The chemical problem at this site is one of mixed character. The target is a PIN domain nuclease, a component of a toxin-antitoxin system, from Prosthecobacter debontii, and the patch in question brings together greasy helix and loop residues, two acidic side chains, a histidine and a run of exposed loop backbone. A binder has to cover the greasy parts snugly while still answering the charges and polar groups beside them. The binder here is a nanobody, numbered sequentially along the chain rather than by an antibody scheme. Structures and outcomes alike are computed, not measured: each binding verdict rests on how the interface looks in a predicted structure.

Target sequence: MNLLLDTQIFIWADQDKGKLSAAVQSAMEDRSNLLFISTASICEMQIKVQLGKLSIRKPLADLIEEYVSRDVLRVVPVYPEHTYALQQLPPLHRDPFDRLIVATALVEHSTILSVDEFVKQYAVPVIG

Starting nanobody sequence: QVQLQESGGGLVQAGGSLRLSCAASGSIFEILLMGWYRQAPGKQRELVAAINSRGATYYANSVKGRFTISRDNAANTVYLQMNSLKPEDTAVYYCNVLILNPRRIVRTYWGQGTQVTVSS

Predicted starting complex, target first:
């Protein structure tokens, strides 16, 4: 499976694995699965770090490169097709980053790793 | 380029059932999402149910447990089984599809709408 981590799942996977559910941990540890993070999540984290609302263990670029260079995680850029797919998502919540993650999963046929109850309501597969 | 043909609407008494269908034809590469919207007079169009290519579903809270969305991928057709219908379900129901083409352009298409009327 192609697994798209939401922002919170990535943060917990890096800083507090005890908060990950057994289902999420099993999905991430399964060798047949590929793990992805969207540049929407990377953008969200960068903004929150600058606002003082998120603390990370090293500069974000170095943190992402650490996972990418070890082939643990792959980055999915937000392309125009992901933004156009937003047009048919219901207005369940206002978070543009979550909506872009859902739209990305729809276009790329990914399963989202998330605990967010609004993300689970969209027509995309979720493990959380 | 893409045509949607809706059917199955009509008049039904409260507590009754209807099944809507919508078949997509034309220049179709990949259907990402199929769904049903409804619009009652004087109200905004609302998403009722949607289903993606892998079978993941969304339902509006007002229809959960009463409506079931399904799709036949071979026929490019989406269905809405509407059970335990209420007068509040009276609306024009619109099929909607979200399509990715080979150039990775995403477009949405709408049906003409089918009237569902639930009498008390």

In the starting model, CDR1 of the binder places Leu32 and Leu33 against target Leu106, with Leu32 also reaching target Val107, while Glu30 hydrogen-bonds to target His109. In CDR2, Asn52, Ala56 and Tyr58 cover the target loop around Ala123, and Arg54 meets His109. In CDR3, Leu98 and Thr108 lie near target Gln88, Val106 touches target Glu81, and Arg104 forms salt bridges with target Glu81 and Glu108. Each mutant below is built on the best design so far and compared with it.

## Mutant 1: Asn52Arg

The substitution is in CDR2. Asn52 of the binder uses its side chain to hydrogen-bond to the backbone of target Ala123, and also rests against that residue. What Asn52Arg does, basically, is reduce predicted binding, and by a large margin; the starting design remains the best so far. The model finds no reliable placement for the mutant, so no new contacts can be read. A likely reason is size and charge: arginine is much longer than asparagine and may not fit where the smaller amide sits.

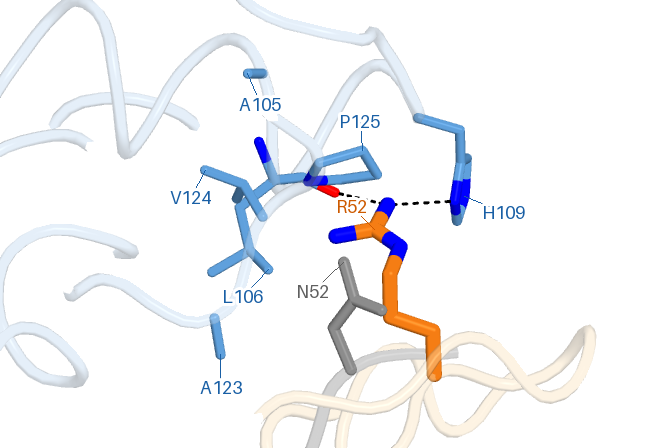
Asn52Arg in close-up, with the old side chain in gray, the new one in orange and target residues, including Leu106, His109, Ala123 and Pro125, in blue. Dashes in these pictures mark polar contacts in a single prediction; the text counts only contacts that most of the models share.

## Mutant 2: Val106Leu

Val106, in CDR3, touches target Glu81 and nothing else. What the Val106Leu variant does to predicted binding, relative to the running best, is improve it greatly, and it becomes the best design so far. Leu106 of the binder still touches Glu81 and now also covers target Tyr84 and Ala85. There are losses elsewhere: binder Leu32 no longer meets target Leu106, Tyr37 gives up its hydrogen bond to Gln88, and Thr108 its packing there. The gain probably comes from the larger hydrophobic side chain, which covers more of the helix.

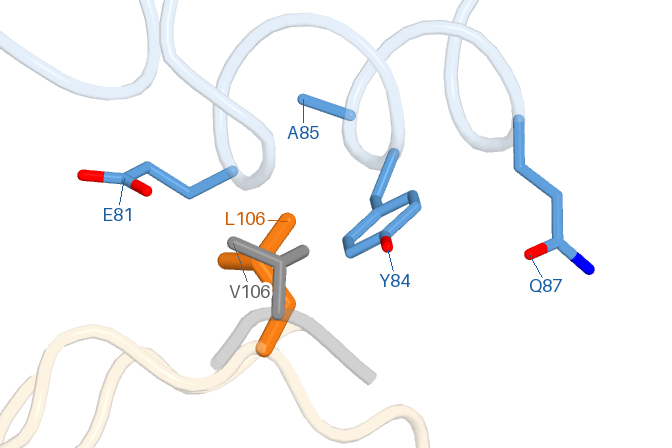
Val106Leu in close-up beside target residues Glu81, Tyr84, Ala85 and Gln87.

## Mutant 3: Leu32Phe

Leu32, in CDR1, now rests against target Val107. When introduced into this binder, Leu32Phe strongly impairs predicted binding to the target, and the best design so far is unchanged. The mutant has no trustworthy modelled pose, which leaves its contacts unknown. Both side chains are hydrophobic, so the trouble is more likely one of shape: the flat, bulkier ring may not fit a space that leucine fills.

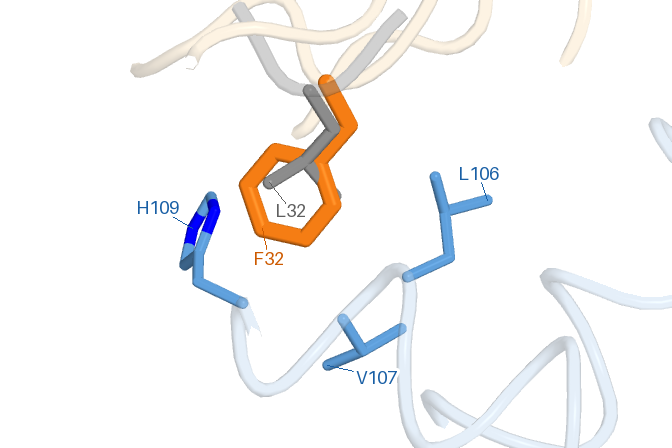
Leu32Phe in close-up beside target residues Leu106, Val107 and His109.

## Mutant 4: Leu98Pro

Leu98 sits in CDR3 and lies against target Gln88. What Leu98Pro does, basically, is sharply reduce predicted binding, so the best design so far stands. Again the prediction does not settle on a dependable arrangement. Proline restricts the backbone and offers a smaller side chain than leucine, and either change could disturb this loop; the model cannot say which matters more.

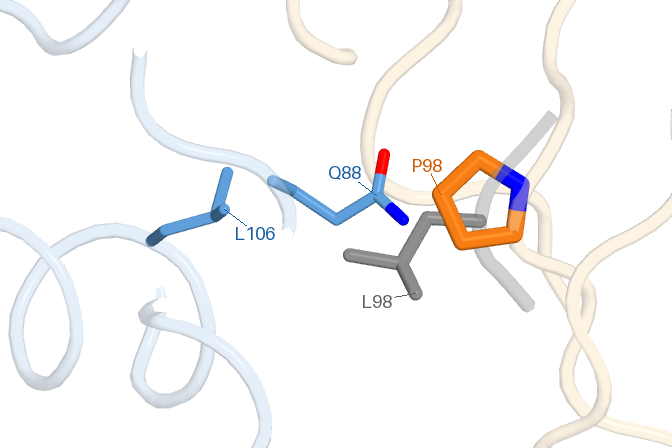
Leu98Pro in close-up, laid onto the earlier design's pose, with target residues Gln88 and Leu106.

## Mutant 5: Arg54Gln

Arg54, in CDR2, hydrogen-bonds through its side chain to the backbone of target His109 and to Thr111, and lies along target Pro125. What the Arg54Gln variant does to predicted binding, relative to the running best, is improve it, and this mutant becomes the best design so far. Gln54 keeps the bond to the His109 backbone and the contact with Pro125, and now packs against His109 as well. The Thr111 bond is gone, while neighboring Ser53 gains a hydrogen bond to His109. The shorter, uncharged side chain perhaps suits this surface better than a long cationic one.

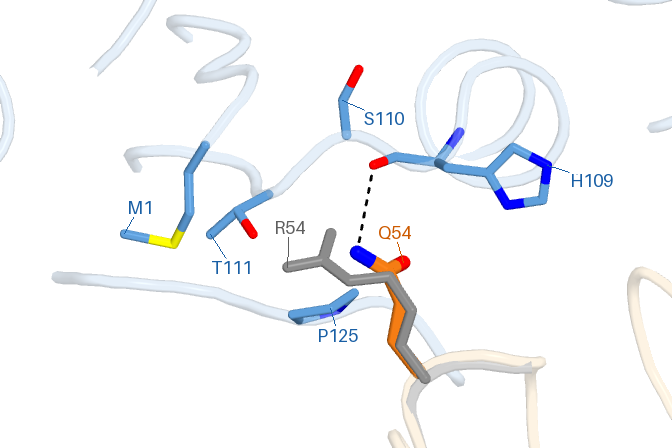
Arg54Gln in close-up beside target residues His109, Ser110, Thr111 and Pro125, with Met1 nearby.

## Mutant 6: Asn52Phe/Ala56Phe

Two CDR2 positions change together. Asn52 bonds to the backbone of target Ala123 and rests on it; Ala56 nestles against target Ala123, Val124 and Pro125. When introduced into this binder, Asn52Phe/Ala56Phe severely impairs predicted binding to the target, and the best design so far is retained. No usable pose emerges. Two large rings in place of two small side chains probably overfill this part of the interface, though the pair does not show which ring does the harm.

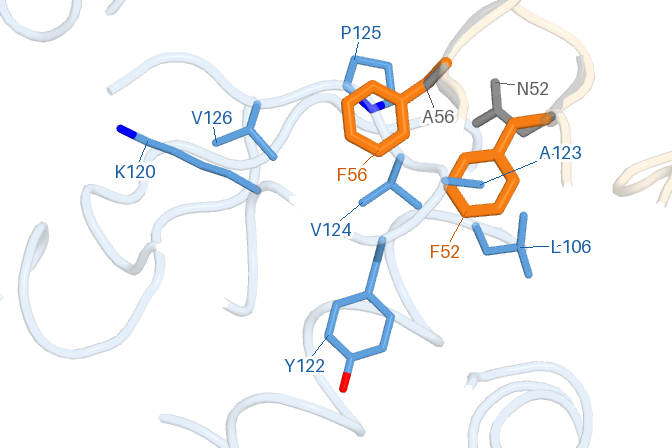
Asn52Phe and Ala56Phe in close-up, laid onto the earlier design's pose, with target residues including Tyr122, Ala123, Val124 and Pro125.

## Mutant 7: Ala50Trp

Ala50, also in CDR2, only grazes target Ala123. What Ala50Trp does, basically, is reduce predicted binding, again by a large margin, and the best design so far is kept. Trp50 rests against target Gln88, but binder Leu106 loses its contact with Glu81. One new contact does not pay for the change, perhaps because so large a side chain pushes its surroundings out of place.

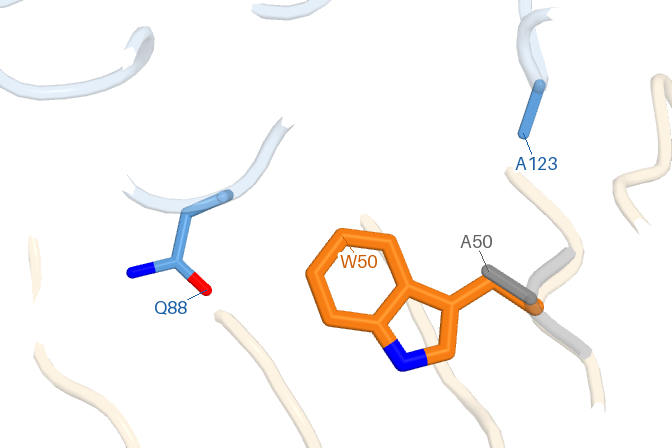
Ala50Trp in close-up beside target residues Gln88 and Ala123.

## Mutant 8: Leu32Tyr/Tyr58Lys

This mutant joins a CDR1 substitution to one in CDR2. Leu32 touches target Val107, while Tyr58 spreads over target Pro90, Leu92 and Ala123. What the Leu32Tyr/Tyr58Lys variant does to predicted binding, relative to the running best, is reduce it drastically; the best design so far does not change. The model gives no firm position for either new side chain. Lysine puts a charge where an aromatic ring covered hydrophobic residues, a plausible cause, but the tyrosine at position 32 may contribute too.

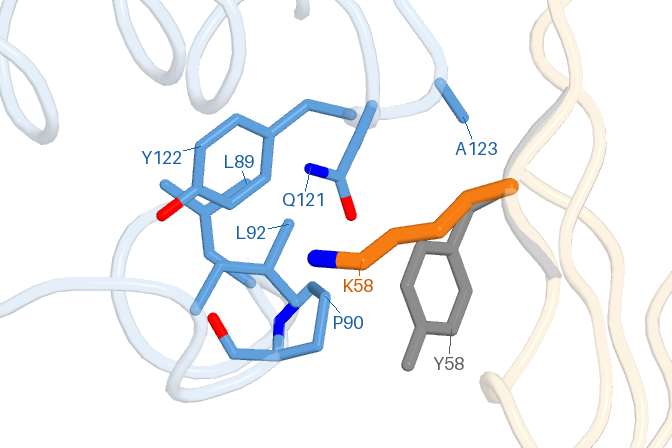
Tyr58Lys in close-up, laid onto the earlier design's pose, with target residues including Pro90, Leu92, Tyr122 and Ala123.

## Mutant 9: Glu30Gln/Leu32Trp

Both substitutions fall in CDR1. Glu30 hydrogen-bonds to target His109 and lies against it, and Leu32 touches target Val107. When introduced into this binder, Glu30Gln/Leu32Trp greatly impairs predicted binding to the target, leaving the best design so far in place. The new contacts cannot be read with any confidence. Glutamine removes a negative charge beside the histidine and tryptophan adds much bulk; either could be responsible, and the two are not separated here.

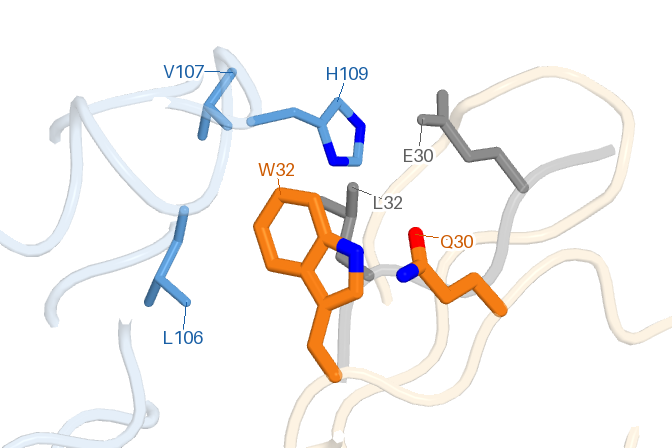
Leu32Trp and Glu30Gln in close-up beside target residues Leu106, Val107 and His109.

## Mutant 10: Tyr58Val/Leu100Phe

Tyr58 covers target Pro90, Leu92 and Ala123; Leu100, in CDR3, makes only marginal contact with target Val107. What Tyr58Val/Leu100Phe does, basically, is cut predicted binding heavily, and the best design so far holds its place. Val58 touches target Gln121, Tyr122 and Ala123 but not Pro90 or Leu92. Phe100 gains Glu81 and Val107. Meanwhile Glu30, Leu47 and Ala56 lose packing on His109, Pro90 and Ala123 respectively. Valine is probably too small to replace the tyrosine's coverage, although the share due to Phe100 is unknown.

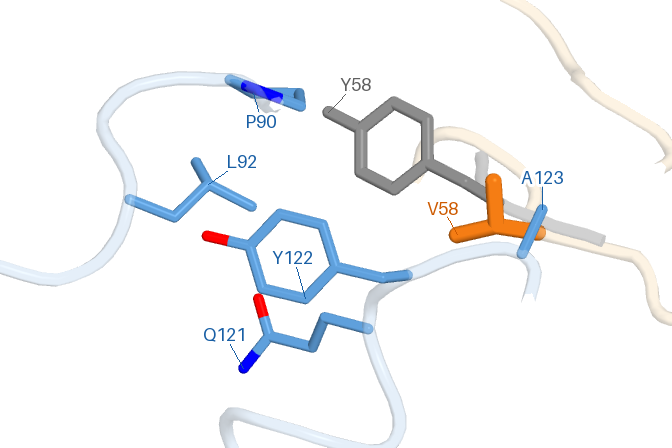
Tyr58Val in close-up beside target residues Pro90, Leu92, Gln121, Tyr122 and Ala123.

## Mutant 11: Gln54Arg/Leu100Lys

Gln54 bonds to the backbone of target His109 and rests on His109 and Pro125, while Leu100 just brushes target Val107. What the Gln54Arg/Leu100Lys variant does to predicted binding, relative to the running best, is reduce it, plainly but not drastically; the best design so far carries on. Arg54 recovers the Thr111 bond and loses its packing on His109. Lys100 hydrogen-bonds to the backbone of Val107, and binder Leu106 loses Tyr84. The result agrees with a preference for an uncharged residue at position 54, but Lys100 may share the blame.

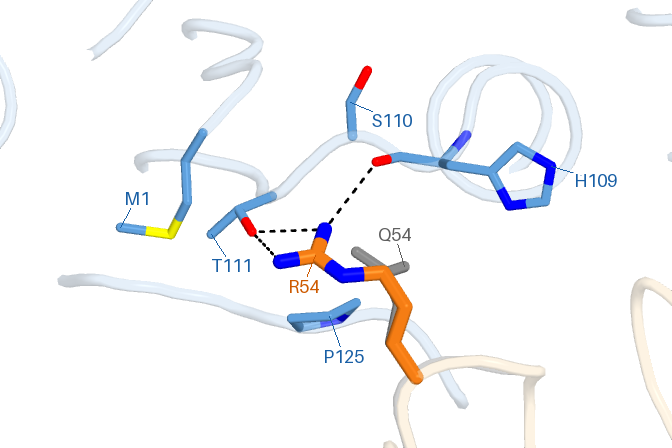
Gln54Arg in close-up beside target residues His109, Ser110, Thr111 and Pro125, with Met1 nearby.

## Mutant 12: Glu30Asp/Ala50Met

Glu30 bonds to target His109 and rests on it; Ala50 has only slight contact with target Ala123. When introduced into this binder, Glu30Asp/Ala50Met improves predicted binding to the target, and the double mutant becomes the best design so far. Asp30 keeps the His109 hydrogen bond but not the packing, and Met50 now lies against Ala123, where Tyr58 gives up its own contact. Added hydrophobic cover from methionine is a reasonable explanation, but the two substitutions arrive together and neither can claim the gain.

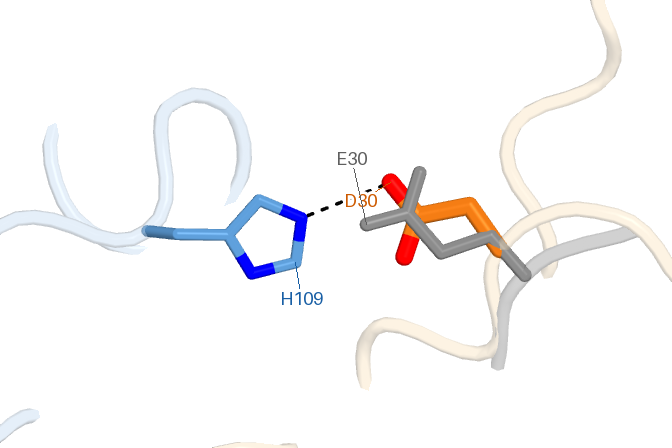
Glu30Asp in close-up beside target residue His109.

## Mutant 13: Tyr58Ile

Tyr58 now covers target Pro90 and Leu92. What Tyr58Ile does, basically, is greatly reduce predicted binding, so the best design so far persists. Ile58 touches target Tyr122 and Ala123 instead, Leu47 loses Pro90, and Met50 loses Ala123. Here the position changes alone, and a hydrophobic side chain is not enough; the larger aromatic ring of tyrosine is probably what keeps the Pro90 and Leu92 side covered.

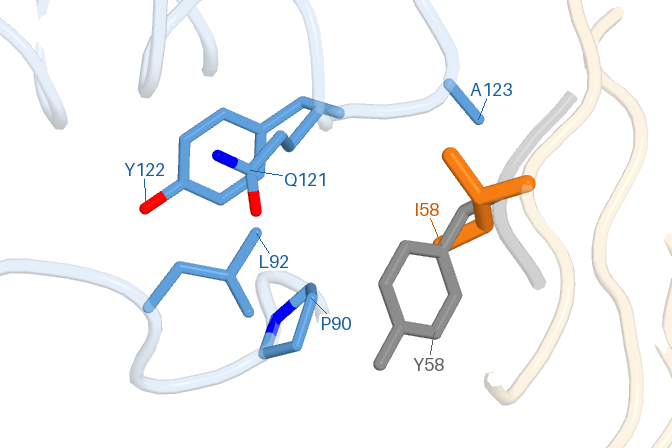
Tyr58Ile in close-up beside target residues Pro90, Leu92, Gln121, Tyr122 and Ala123.

## Mutant 14: Gln54Leu/Pro102Ala

Gln54 bonds to the His109 backbone and rests on target His109 and Pro125. Pro102, in CDR3, has no lasting contact with the target. What the Gln54Leu/Pro102Ala variant does to predicted binding, relative to the running best, is essentially nothing, and the best design so far is not replaced. Leu54 keeps both packing contacts but loses the hydrogen bond; Ala102 remains without contact. Packing may matter more than the bond at position 54, unless the two substitutions offset each other.

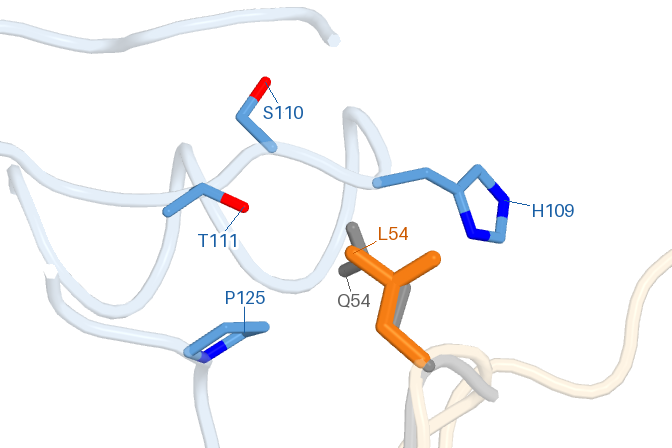
Gln54Leu in close-up beside target residues His109, Ser110, Thr111 and Pro125.

## Mutant 15: Leu98Gln

Leu98 rests against target Gln88. When introduced into this binder, Leu98Gln badly impairs predicted binding to the target, and the best design so far survives. Gln98 keeps that packing and even adds a hydrogen bond to Gln88, while binder Leu106 loses Tyr84. The contacts alone do not account for so large a drop; a polar side chain in a spot that suits a hydrophobic one is the likeliest reason.

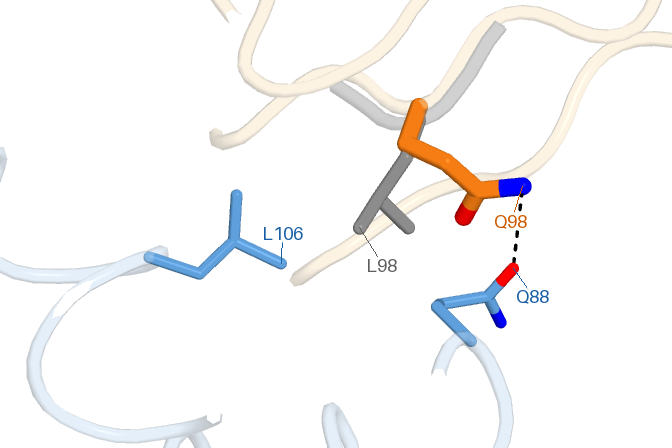
Leu98Gln in close-up beside target residues Gln88 and Leu106.

## Mutant 16: Asn52Trp/Ala56Phe

Asn52 bonds to the Ala123 backbone and packs there; Ala56 touches target Ala123, Val124 and Pro125. What Asn52Trp/Ala56Phe does, basically, is reduce predicted binding by a wide margin, with the best design so far unaltered. Trp52 reaches target Leu106, His109, Ala123, Val124 and Pro125, and Phe56 keeps its three neighbors. Leu32 gains His109, Met50 gains Pro90 and Thr108 bonds to Gln88. Yet Ser53 and Gln54 lose their hydrogen bonds to His109, and Gln54 its packing. The extra bulk probably displaces these neighbors, so more contact does not mean a better interface.

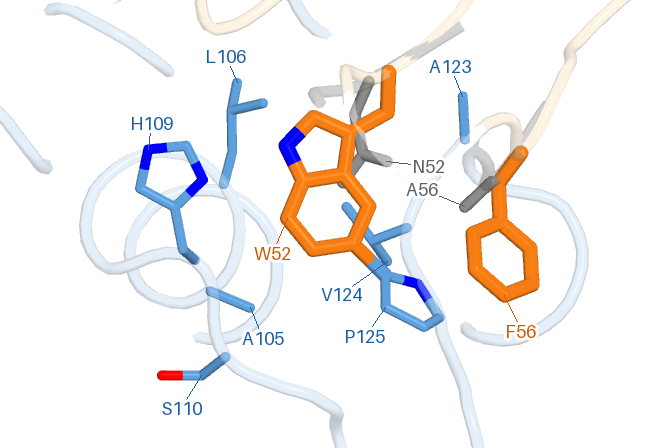
Asn52Trp and Ala56Phe in close-up beside target residues including Leu106, His109, Ala123, Val124 and Pro125.

## Mutant 17: Thr57Phe/Leu100Phe

Thr57, in CDR2, lightly touches target Gln121, Tyr122 and Ala123, and Leu100 has a similarly faint contact with target Val107. What the Thr57Phe/Leu100Phe variant does to predicted binding, relative to the running best, is reduce it, by a moderate amount; the best design so far still leads. Phe57 makes no firmer contact than threonine did. Phe100 packs against Glu81 and Val107, while Arg104 loses its packing on Glu81. Crowding near Arg104 may be the cost, though the pair leaves this open.

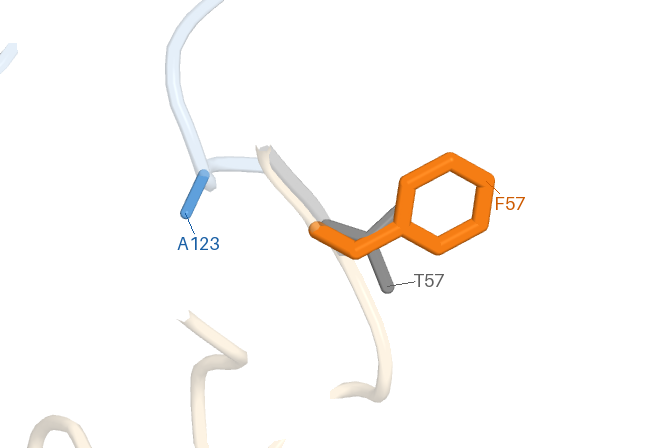
Thr57Phe in close-up beside target residue Ala123.

## Mutant 18: Asn52Arg

The substitution of the first mutant returns, now in a binder that also carries Asp30, Met50, Gln54 and Leu106. Asn52 still bonds to the Ala123 backbone and rests on that residue. When introduced into this binder, Asn52Arg strongly impairs predicted binding to the target, and the best design so far stays as it is. As before, no pose is reliable enough to interpret. The altered surroundings do not rescue arginine, which again points to its length or charge.

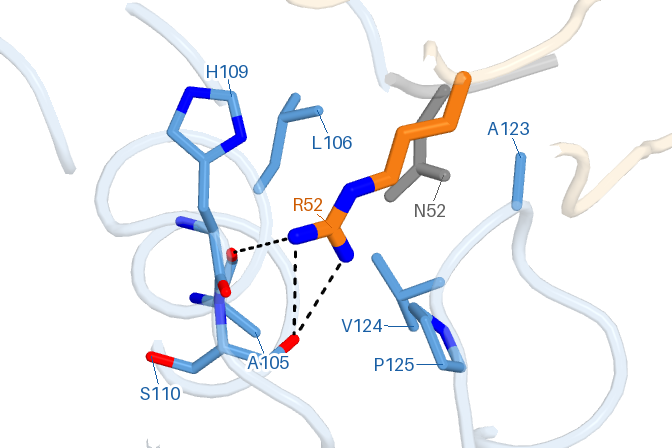
Asn52Arg in close-up, in the later design, beside target residues including Leu106, His109, Ala123, Val124 and Pro125.

## The final design and what this target wants

The best design overall is the Glu30Asp/Ala50Met mutant, which also carries Val106Leu and Arg54Gln. Its predicted binding is far better than that of the starting nanobody.

Final nanobody sequence: QVQLQESGGGLVQAGGSLRLSCAASGSIFDILLMGWYRQAPGKQRELVAMINSQGATYYANSVKGRFTISRDNAANTVYLQMNSLKPEDTAVYYCNVLILNPRRILRTYWGQGTQVTVSS

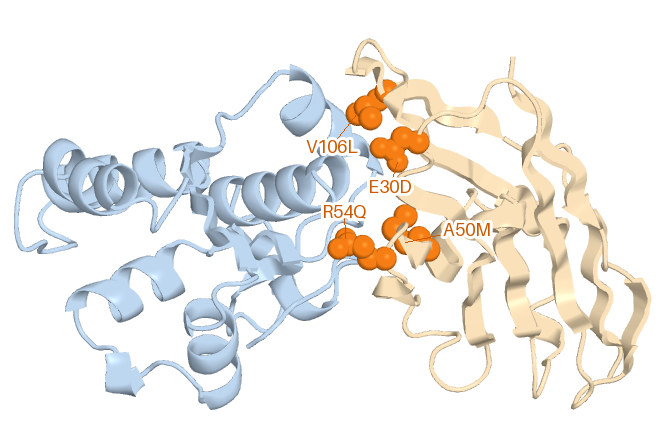
The whole final complex, with the target in pale blue, the binder in pale orange and the side chains that differ from the start as orange spheres.

The predictions favor a binder that fills the greasy parts of this site with well-sized side chains and keeps small or polar ones where space is short. In CDR3, position 106 wants leucine rather than valine, to cover Tyr84 and Ala85 of the target, and position 98 wants leucine, since both proline and glutamine fail there in the models. In CDR1, position 32 also favors leucine: phenylalanine alone is much worse, and tyrosine and tryptophan fare no better, though only in pairs. Position 58 calls for tyrosine over target Pro90 and Leu92; isoleucine alone is a poor substitute, and valine and lysine fail in company.

Asn52 is best left alone. Arginine fails there in two backgrounds, and large aromatic residues fail alongside Ala56Phe, which also makes it prudent to keep position 56 small. Position 54 favors an uncharged side chain that can lie on His109 and Pro125: glutamine beats arginine, and leucine seems to match it. At position 50 tryptophan is too much, while methionine is promising, its benefit shared with aspartate at position 30. That acid keeps a hydrogen bond to His109. Arg104, never varied, pairs with the acidic Glu81 and Glu108 and is sensibly retained.

What to avoid, then, is bulk or charge forced into the Ala123 region, and polar groups in place of the leucines. New contacts are no guarantee: several mutants gain them and are still predicted to bind less well.